The target was a hemerythrin domain-containing protein from a Deltaproteobacteria bacterium: MLDLIDTLHAQHDEIAQIVDRVNDATTRGDVESVAKELDALATAVLAHLEVEDSRLYPALTRAAERTQLEVPAKIARTYEHNMQTISIALKAFLEKYSHSFVLDDFKRDWPLVCQLLTDRIASEEQTLYPLYTSWVGGET

The starting design was an 80-residue minibinder: SIEEKKEEFRELLVEMRDEIAEARGVELDEEEKEEMIEFIDKIIDKYIEEHWDEDFEDLLAKLINKFQKRLNKLIKRKKQ

The two are predicted to dock like this:
Amino acid sequence: MLDLIDTLHAQHDEIAQIVDRVNDATTRGDVESVAKELDALATAVLAHLEVEDSRLYPALTRAAERTQLEVPAKIARTYEHNMQTISIALKAFLEKYSHSFVLDDFKRDWPLVCQLLTDRIASEEQTLYPLYTSWVGGET
Amino acid sequence: SIEEKKEEFRELLVEMRDEIAEARGVELDEEEKEEMIEFIDKIIDKYIEEHWDEDFEDLLAKLINKFQKRLNKLIKRKKQ
């Protein structure tokens, strides 16, 4: 079985592949394929957020609290807070484009969502996940 | 006060520098540590001046985001 961080990395890879397919379909003007891939993206992103909410943040918060140091607790709360904000924006975007939509409206909004996803994934892989491994190390 | 808030953010970000470096398995030399301190002071001064009325947690989140991007860039440069 993959451990938590391996699972999260695999989910990031899946999301990146779906984003690439959305980009390709958008370039072709293939609205049907854009809609199909957005549905796949919504499924993958929501599943990823559920794993983080149910496994990552509770474990990270418990580990940070055990240190009784202010910084680990602040970092854990800050990442969890930022995730809630990003989740709201991403869910709103996916709902807006879950039915019929105009391609030009999508082309306006989509680059912002890509930036949010890319920035979040990079922060998780370069900062958050290493901190989790370090602070939760030796625990499963 | 504003100055007390700046000092609190500075202490948190300096400690975060050390925690992230340890988690990434990287040892920062004194020049690299000072580079990050200078950056920390710069973003604290800039962000508190522009966002003085924001909630502490919201401002901290913005500082952490800027800080971790710069630190990870430094770490990538060091590993090259």

The site lay across the target's helices. Binder helix 1 covered a largely hydrophobic strip formed by target V71, I75, P130, L131 and W135, while helix 3 faced a more polar surface including T78, Y79, H81, N82, S123, Q126 and T127. All structures here were predicted, and every binding outcome was computed from them, not measured. Each candidate was compared with the parent sequence, the best design up to that point.

The first candidate carried I20L and A23G. Binder I20 had rested on target T127 and L131, and A23 on P130 and L131. The short version was much worse predicted binding. No reliable pose emerged, so the cost could not be traced to a contact or to either mutation alone.

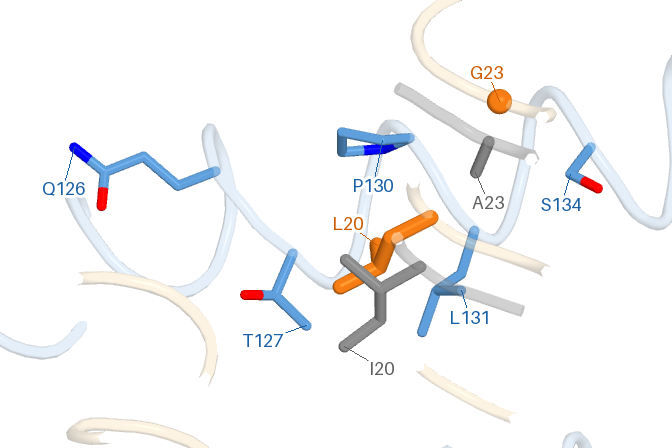
I20L and A23G near target T127, P130 and L131, with old side chains gray, new ones orange and target residues blue. Throughout, dashed lines are the polar contacts of just the one model drawn; the text goes by what most predictions agree on, which may be fewer bonds.

Next came L12I and A61Q, where the leucine had touched target V71 and K74, and the alanine N82. This binder was predicted to outbind the parent sequence and replaced it. Binder I12 kept only V71, while Q61 reached target T78 as well as N82, its longer amide side chain plausibly suiting that polar patch. Among other shifts, binder E57 gained a salt bridge to target R77, M16 reached L131, and E19 moved its hydrogen bond from W135 to S134. Neither mutation could be credited separately.

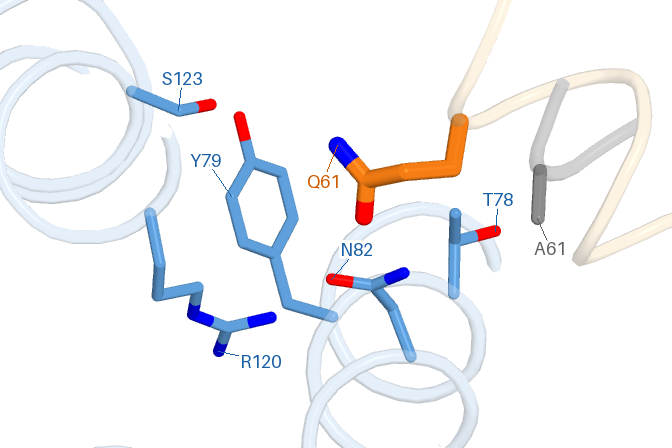
A61Q beside target T78, Y79 and N82.

A23E, E57A and Q61G changed an alanine on target P130, the glutamate paired with R77, and the glutamine on T78 and N82. Once the binder acquired all three, the complex was expected to be far less stable. It could not be placed with confidence. Stripping two contacting side chains from helix 3, or putting a charge against proline, may have been responsible.

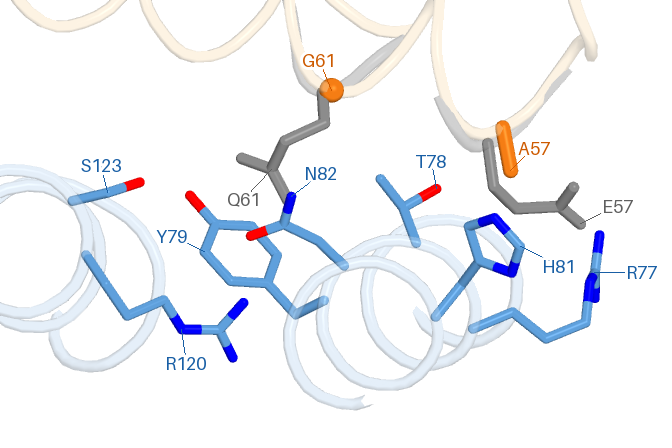
E57A and Q61G laid onto the parent's pose, near target R77, T78 and N82.

M16Q, E19Q and E57D altered the methionine on target I75 and L131, and the glutamates bonded to S134 and R77. With these applied, predicted binding was sharply reduced. The pose was uncertain, though a polar amide at binder position 16 seemed a poor partner for two aliphatic residues.

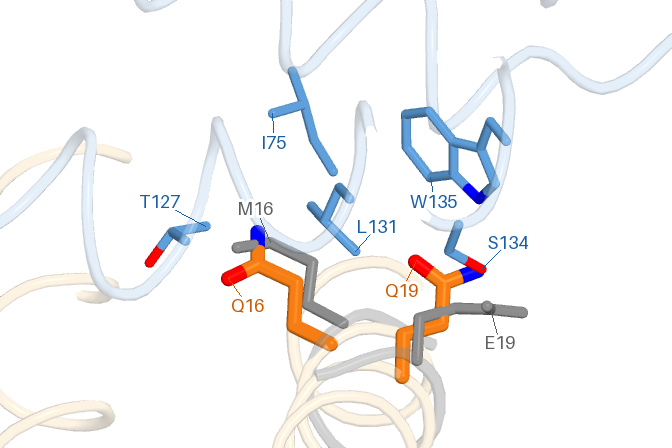
M16Q and E19Q near target I75, L131, S134 and W135.

D58N and Q61N replaced the aspartate hydrogen-bonded to target H81 and the glutamine against T78 and N82. Given this pair, the candidate was expected to fall far short of the parent sequence. Although one mutation merely removed a charge and the other a methylene, no dependable binding geometry remained to explain the loss.

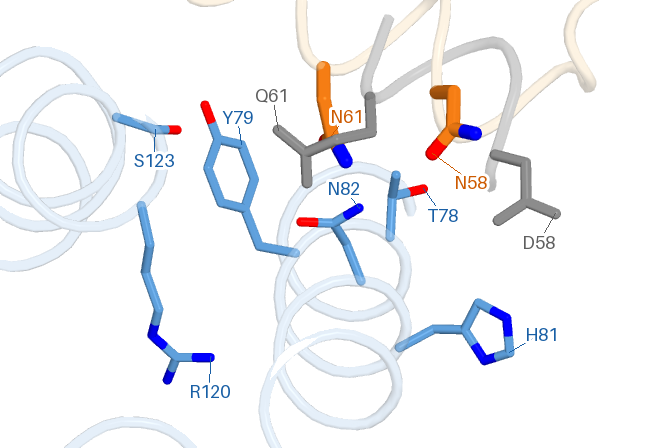
D58N and Q61N beside target T78, H81 and N82.

E19M and E57V put hydrophobic residues in place of two glutamates, one contacting target S134 and W135, the other R77, T78 and H81. The result was a predicted affinity loss. Binder M19 only grazed the target, V57 kept T78 and H81 without the salt bridge, and M16 left L131. The candidate apparently gave up polar contacts without gaining packing in return.

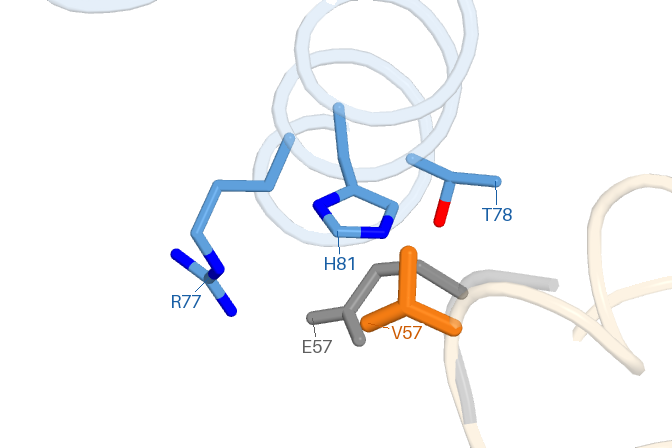
E57V beside target R77, T78 and H81.

D55S changed a loop residue that skimmed target H81, and Q68G removed a side chain hydrogen-bonded to S123 and T127. In short, predicted binding improved, and both mutations were carried forward. Binder S55 still skimmed H81 and G68 hardly met the target, but I20 gained target P130 while R24 lost its bond to the Q126 backbone. Glycine usually destabilizes a helix, but less bulk here may have let the binder settle differently.

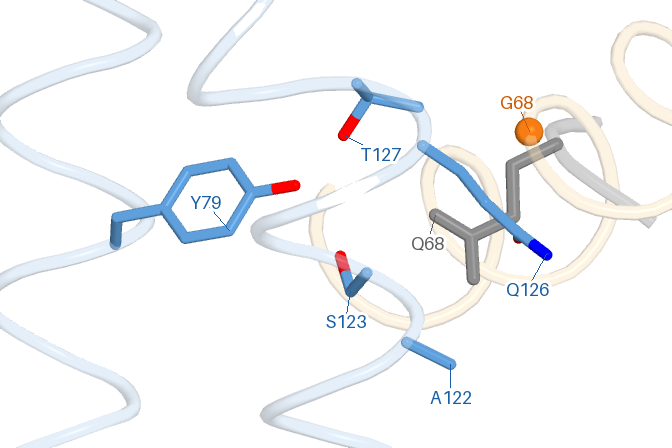
Q68G near target S123, Q126 and T127.

E8Q and G68Q altered a glutamate salt-bridged to target K74 and the glycine lying near Q126 and T127. This binder underperformed the parent sequence by a wide margin in the prediction. The salt bridge disappeared, binder Q68 did not recover its earlier hydrogen bonds, and I20 lost target P130. That fitted a preference for little bulk at position 68, although E8Q could have contributed.

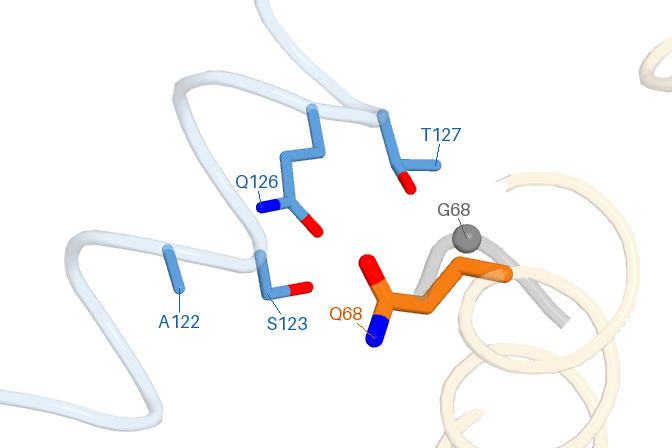
G68Q near target S123, Q126 and T127.

S1G, A23G and N72Y involved the binder's free N-terminus, the alanine on target P130 and an asparagine on Q126. With the binder carrying all three, the modelled complex was about as stable as before, and the parent sequence was kept. Binder Y72 still lay on target Q126, while G23 only brushed S134. The aromatic ring found no additional partner.

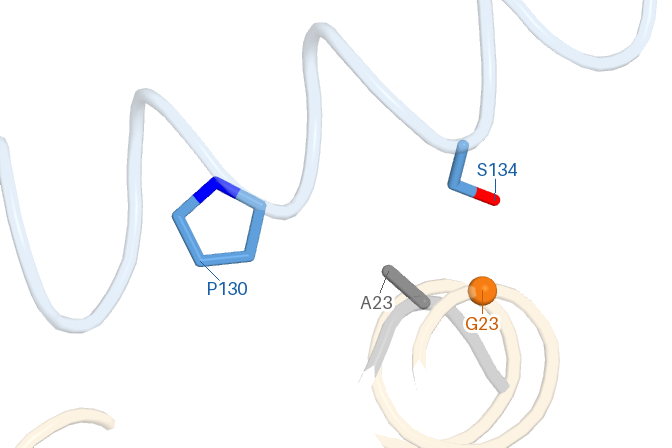
A23G beside target P130 and S134.

I20D, R24V and N72H replaced the isoleucine on target T127, P130 and L131, an arginine glancing off P130, and the asparagine on Q126. With these in place, computed binding was greatly reduced. No convincing pose was found. Burying a carboxylate in the hydrophobic strip was the likeliest cause, though it was not tested alone.

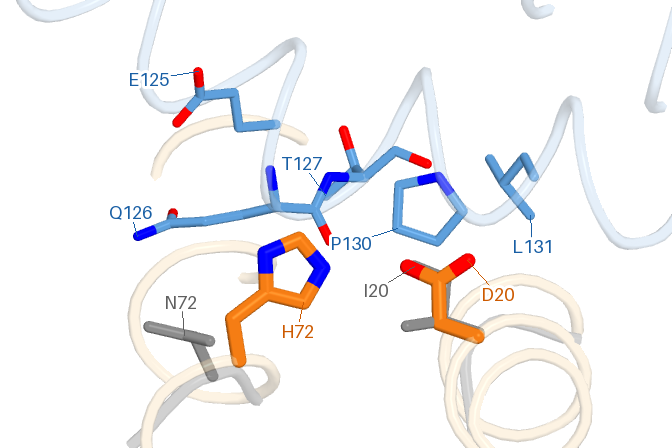
I20D and N72H laid onto the parent's pose, near target Q126, T127, P130 and L131.

I12V and E15Q changed two residues on target V71, and I64V shortened one on Y79 and T127. Given these mutations, the candidate was expected to bind less well than the parent sequence. All three positions kept their partners and a few contacts were added, while binder M16 lost target I75. The contacts did not clearly explain the decline.

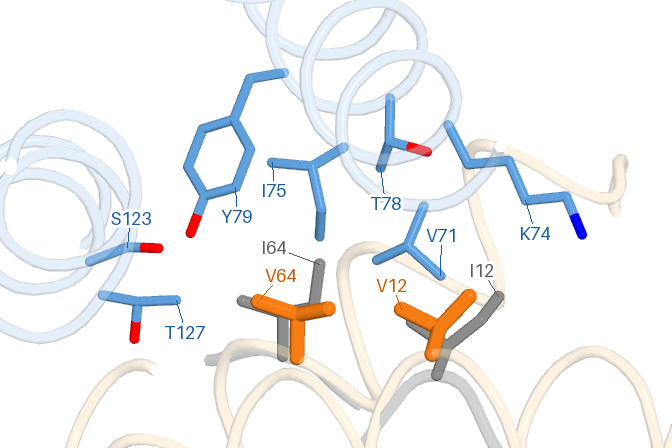
I12V and I64V among target V71, I75, Y79 and T127.

A23L and E57L placed leucines where alanine had met target P130 and glutamate had met R77, T78 and H81. The predicted affinity loss was large. Without a trustworthy pose, crowding at P130 and removal of the charge opposite R77 were only possible explanations.

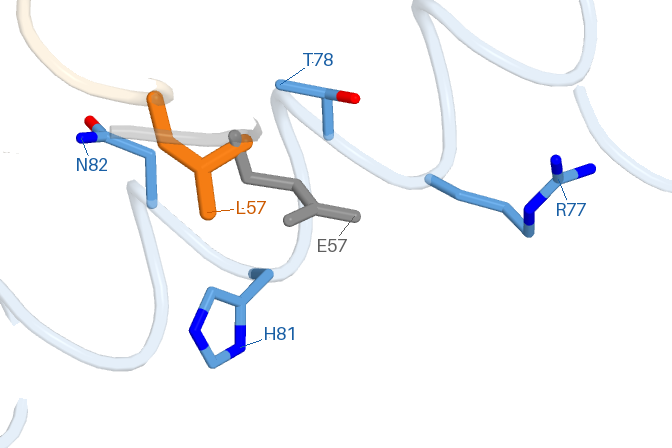
E57L near target R77, T78 and H81.

E8D shortened the glutamate paired with target K74, and I12Y enlarged the residue on V71. The short version was no real change in predicted binding, so neither was kept. Binder D8 made no steady contact, but Y12 touched target V71 and K74, and binder F56 also reached K74. New packing around the lysine may have offset the missing salt bridge.

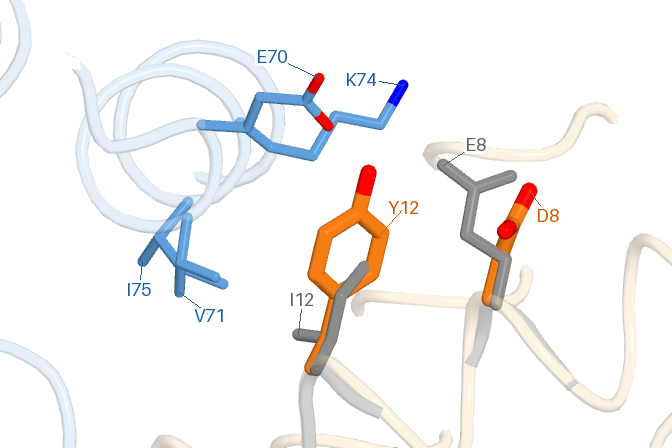
E8D and I12Y near target V71, K74 and I75.

E19D and D58T changed the glutamate on target S134 and W135 and the aspartate bonded to H81. The binder with both was predicted to underperform the parent sequence. Its D19 hydrogen-bonded to W135 instead of S134, T58 scarcely reached H81, and M16 came off target I75 and L131. Loosening on both helices probably contributed.

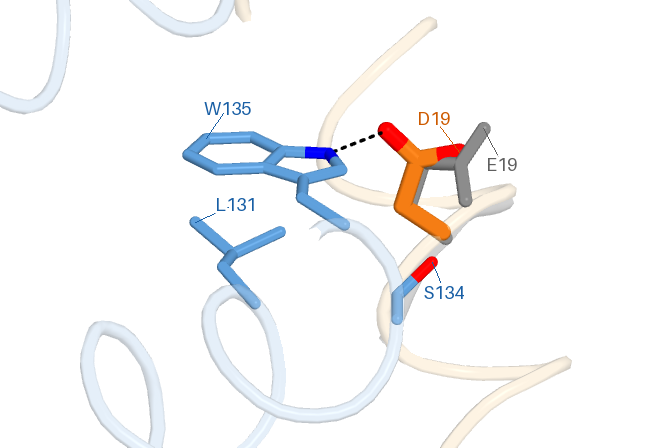
E19D beside target L131, S134 and W135.

M16W, D58Q and N65L replaced the methionine on target I75 and L131 and the hydrogen-bond partners of H81 and S123. On acquiring them, the binder was expected to form a much less stable complex. Its placement was unresolved. An oversized indole or the disruption of either hydrogen bond could have been the cause.

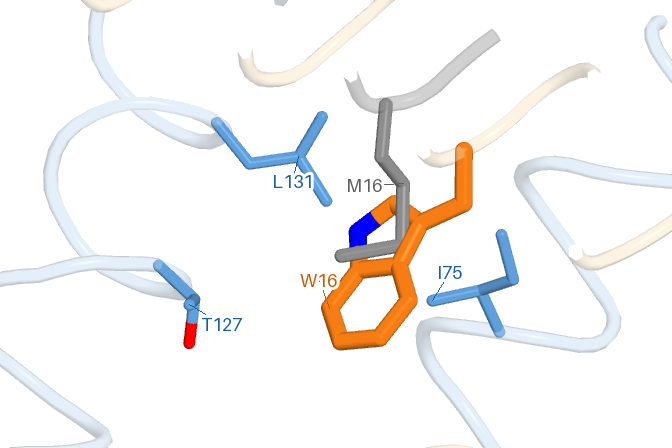
M16W near target I75, T127 and L131.

M16H and N72E changed that same methionine and the asparagine on target Q126. With both applied, modelled binding dropped steeply. Binder H16 held I75 but not L131, and E72 stayed on Q126. Binder K69 gained a salt bridge to target D119, but contacts to T127, P130 and S134 were lost. A polar ring probably fitted the hydrophobic strip poorly.

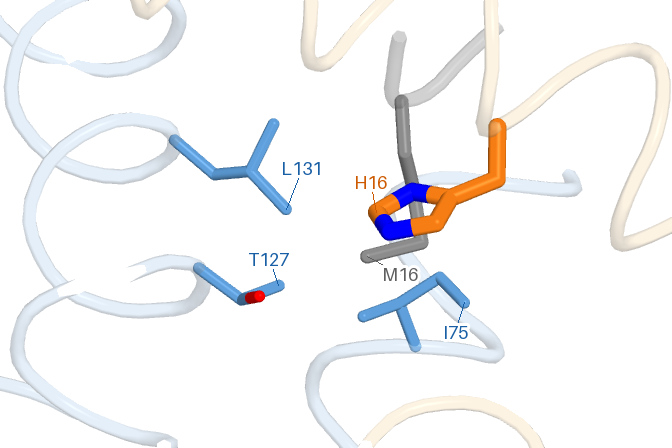
M16H near target I75, T127 and L131.

E19D and N65E altered the residues hydrogen-bonded to target S134 and S123. Given the two, the candidate was expected to fall short of the parent sequence. Binder D19 again bonded to target W135, and E65 made only marginal contact with S123. The bond to tryptophan apparently did not make up for what was lost.

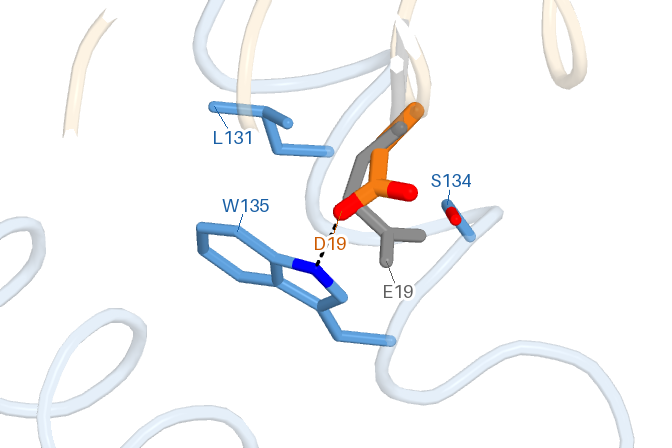
E19D with target L131, S134 and W135.

M16V, E19A and F56Y changed the methionine on target I75 and L131, the glutamate on S134 and W135, and a phenylalanine with no steady contact. The result was a predicted affinity gain, and this became the parent sequence. Binder V16 kept L131, A19 lay against W135 with a backbone hydrogen bond to S134, and Y56 grazed K74. Elsewhere, binder E22 bonded to target S134, A23 reached T133, and I12 reached K74. Smaller nonpolar side chains may have let helix 1 sit closer, though no mutation was isolated.

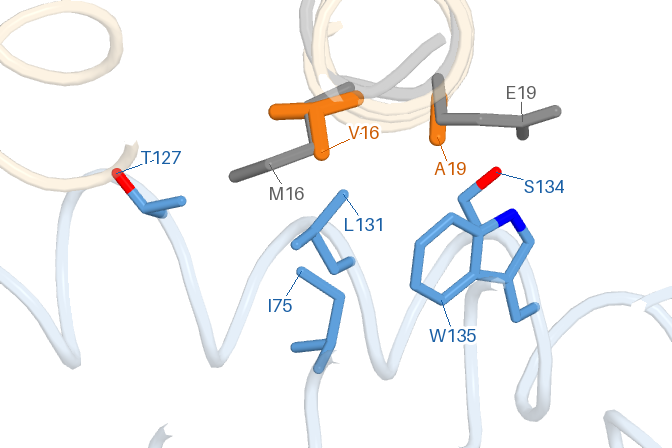
M16V and E19A near target I75, L131, S134 and W135.

I20L and L71F changed the isoleucine on target T127, P130 and L131 and a binder leucine without a steady target contact. In brief, predicted binding was about the same, and the parent sequence stood. Binder L20 lost target P130 and A23 lost T133, while R24 regained its bond to the Q126 backbone, perhaps in compensation. Binder F71 found no lasting partner.

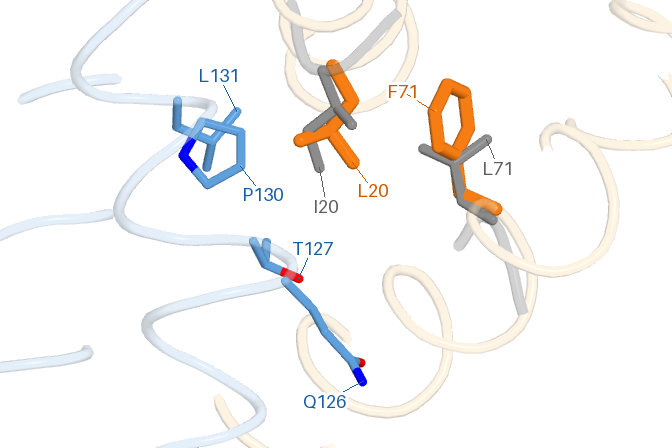
I20L and L71F with target Q126, T127, P130 and L131.

The best design carried L12I, M16V, E19A, D55S, F56Y, A61Q and Q68G, had a confidently modelled interface, and was predicted to bind far better than the start: SIEEKKEEFREILVEVRDAIAEARGVELDEEEKEEMIEFIDKIIDKYIEEHWDESYEDLLQKLINKFGKRLNKLIKRKKQ

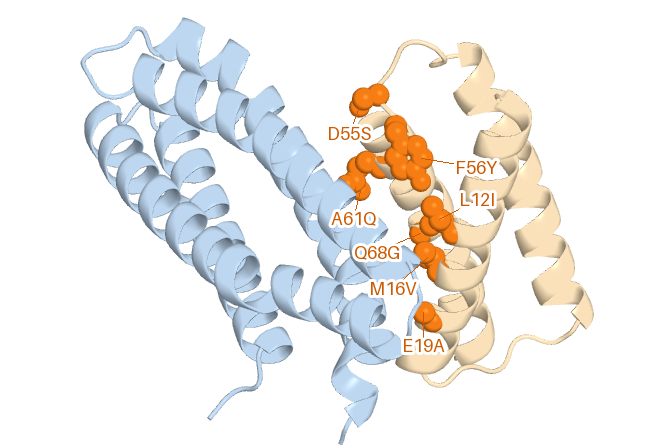
The whole final complex, with the target pale blue, the binder pale orange and side chains that differ from the start as orange spheres.

On binder helix 1, the predictions favored a compact nonpolar face: isoleucine at 12 against target V71 and K74, valine at 16 and isoleucine or leucine at 20 against L131, and alanines at 19 and 23 against W135 and P130. Binder E8 and E22 flanked this face with polar contacts to target K74 and S134, although the salt bridge was dispensable when position 12 was tyrosine.

On helix 3, they favored mostly polar side chains of the right reach: binder E57 and D58 around target R77, T78 and H81, Q61 across T78, Y79 and N82, and N65 at S123. Binder I64 supplied hydrophobic packing on target I75, Y79 and T127, and designs with glycine at 68 fared better than their glutamine counterparts.

The predictions disfavored candidates with polar or very bulky residues at binder position 16, a charge at 20, larger residues at 23, aspartate at 19, or replacements for E57, D58 and N65. Because mutations always came in groups, these preferences rested on patterns across candidates, and they depended on context: I20L and A23G were each tolerated in later backgrounds, yet together they sharply weakened the starting design's predicted binding.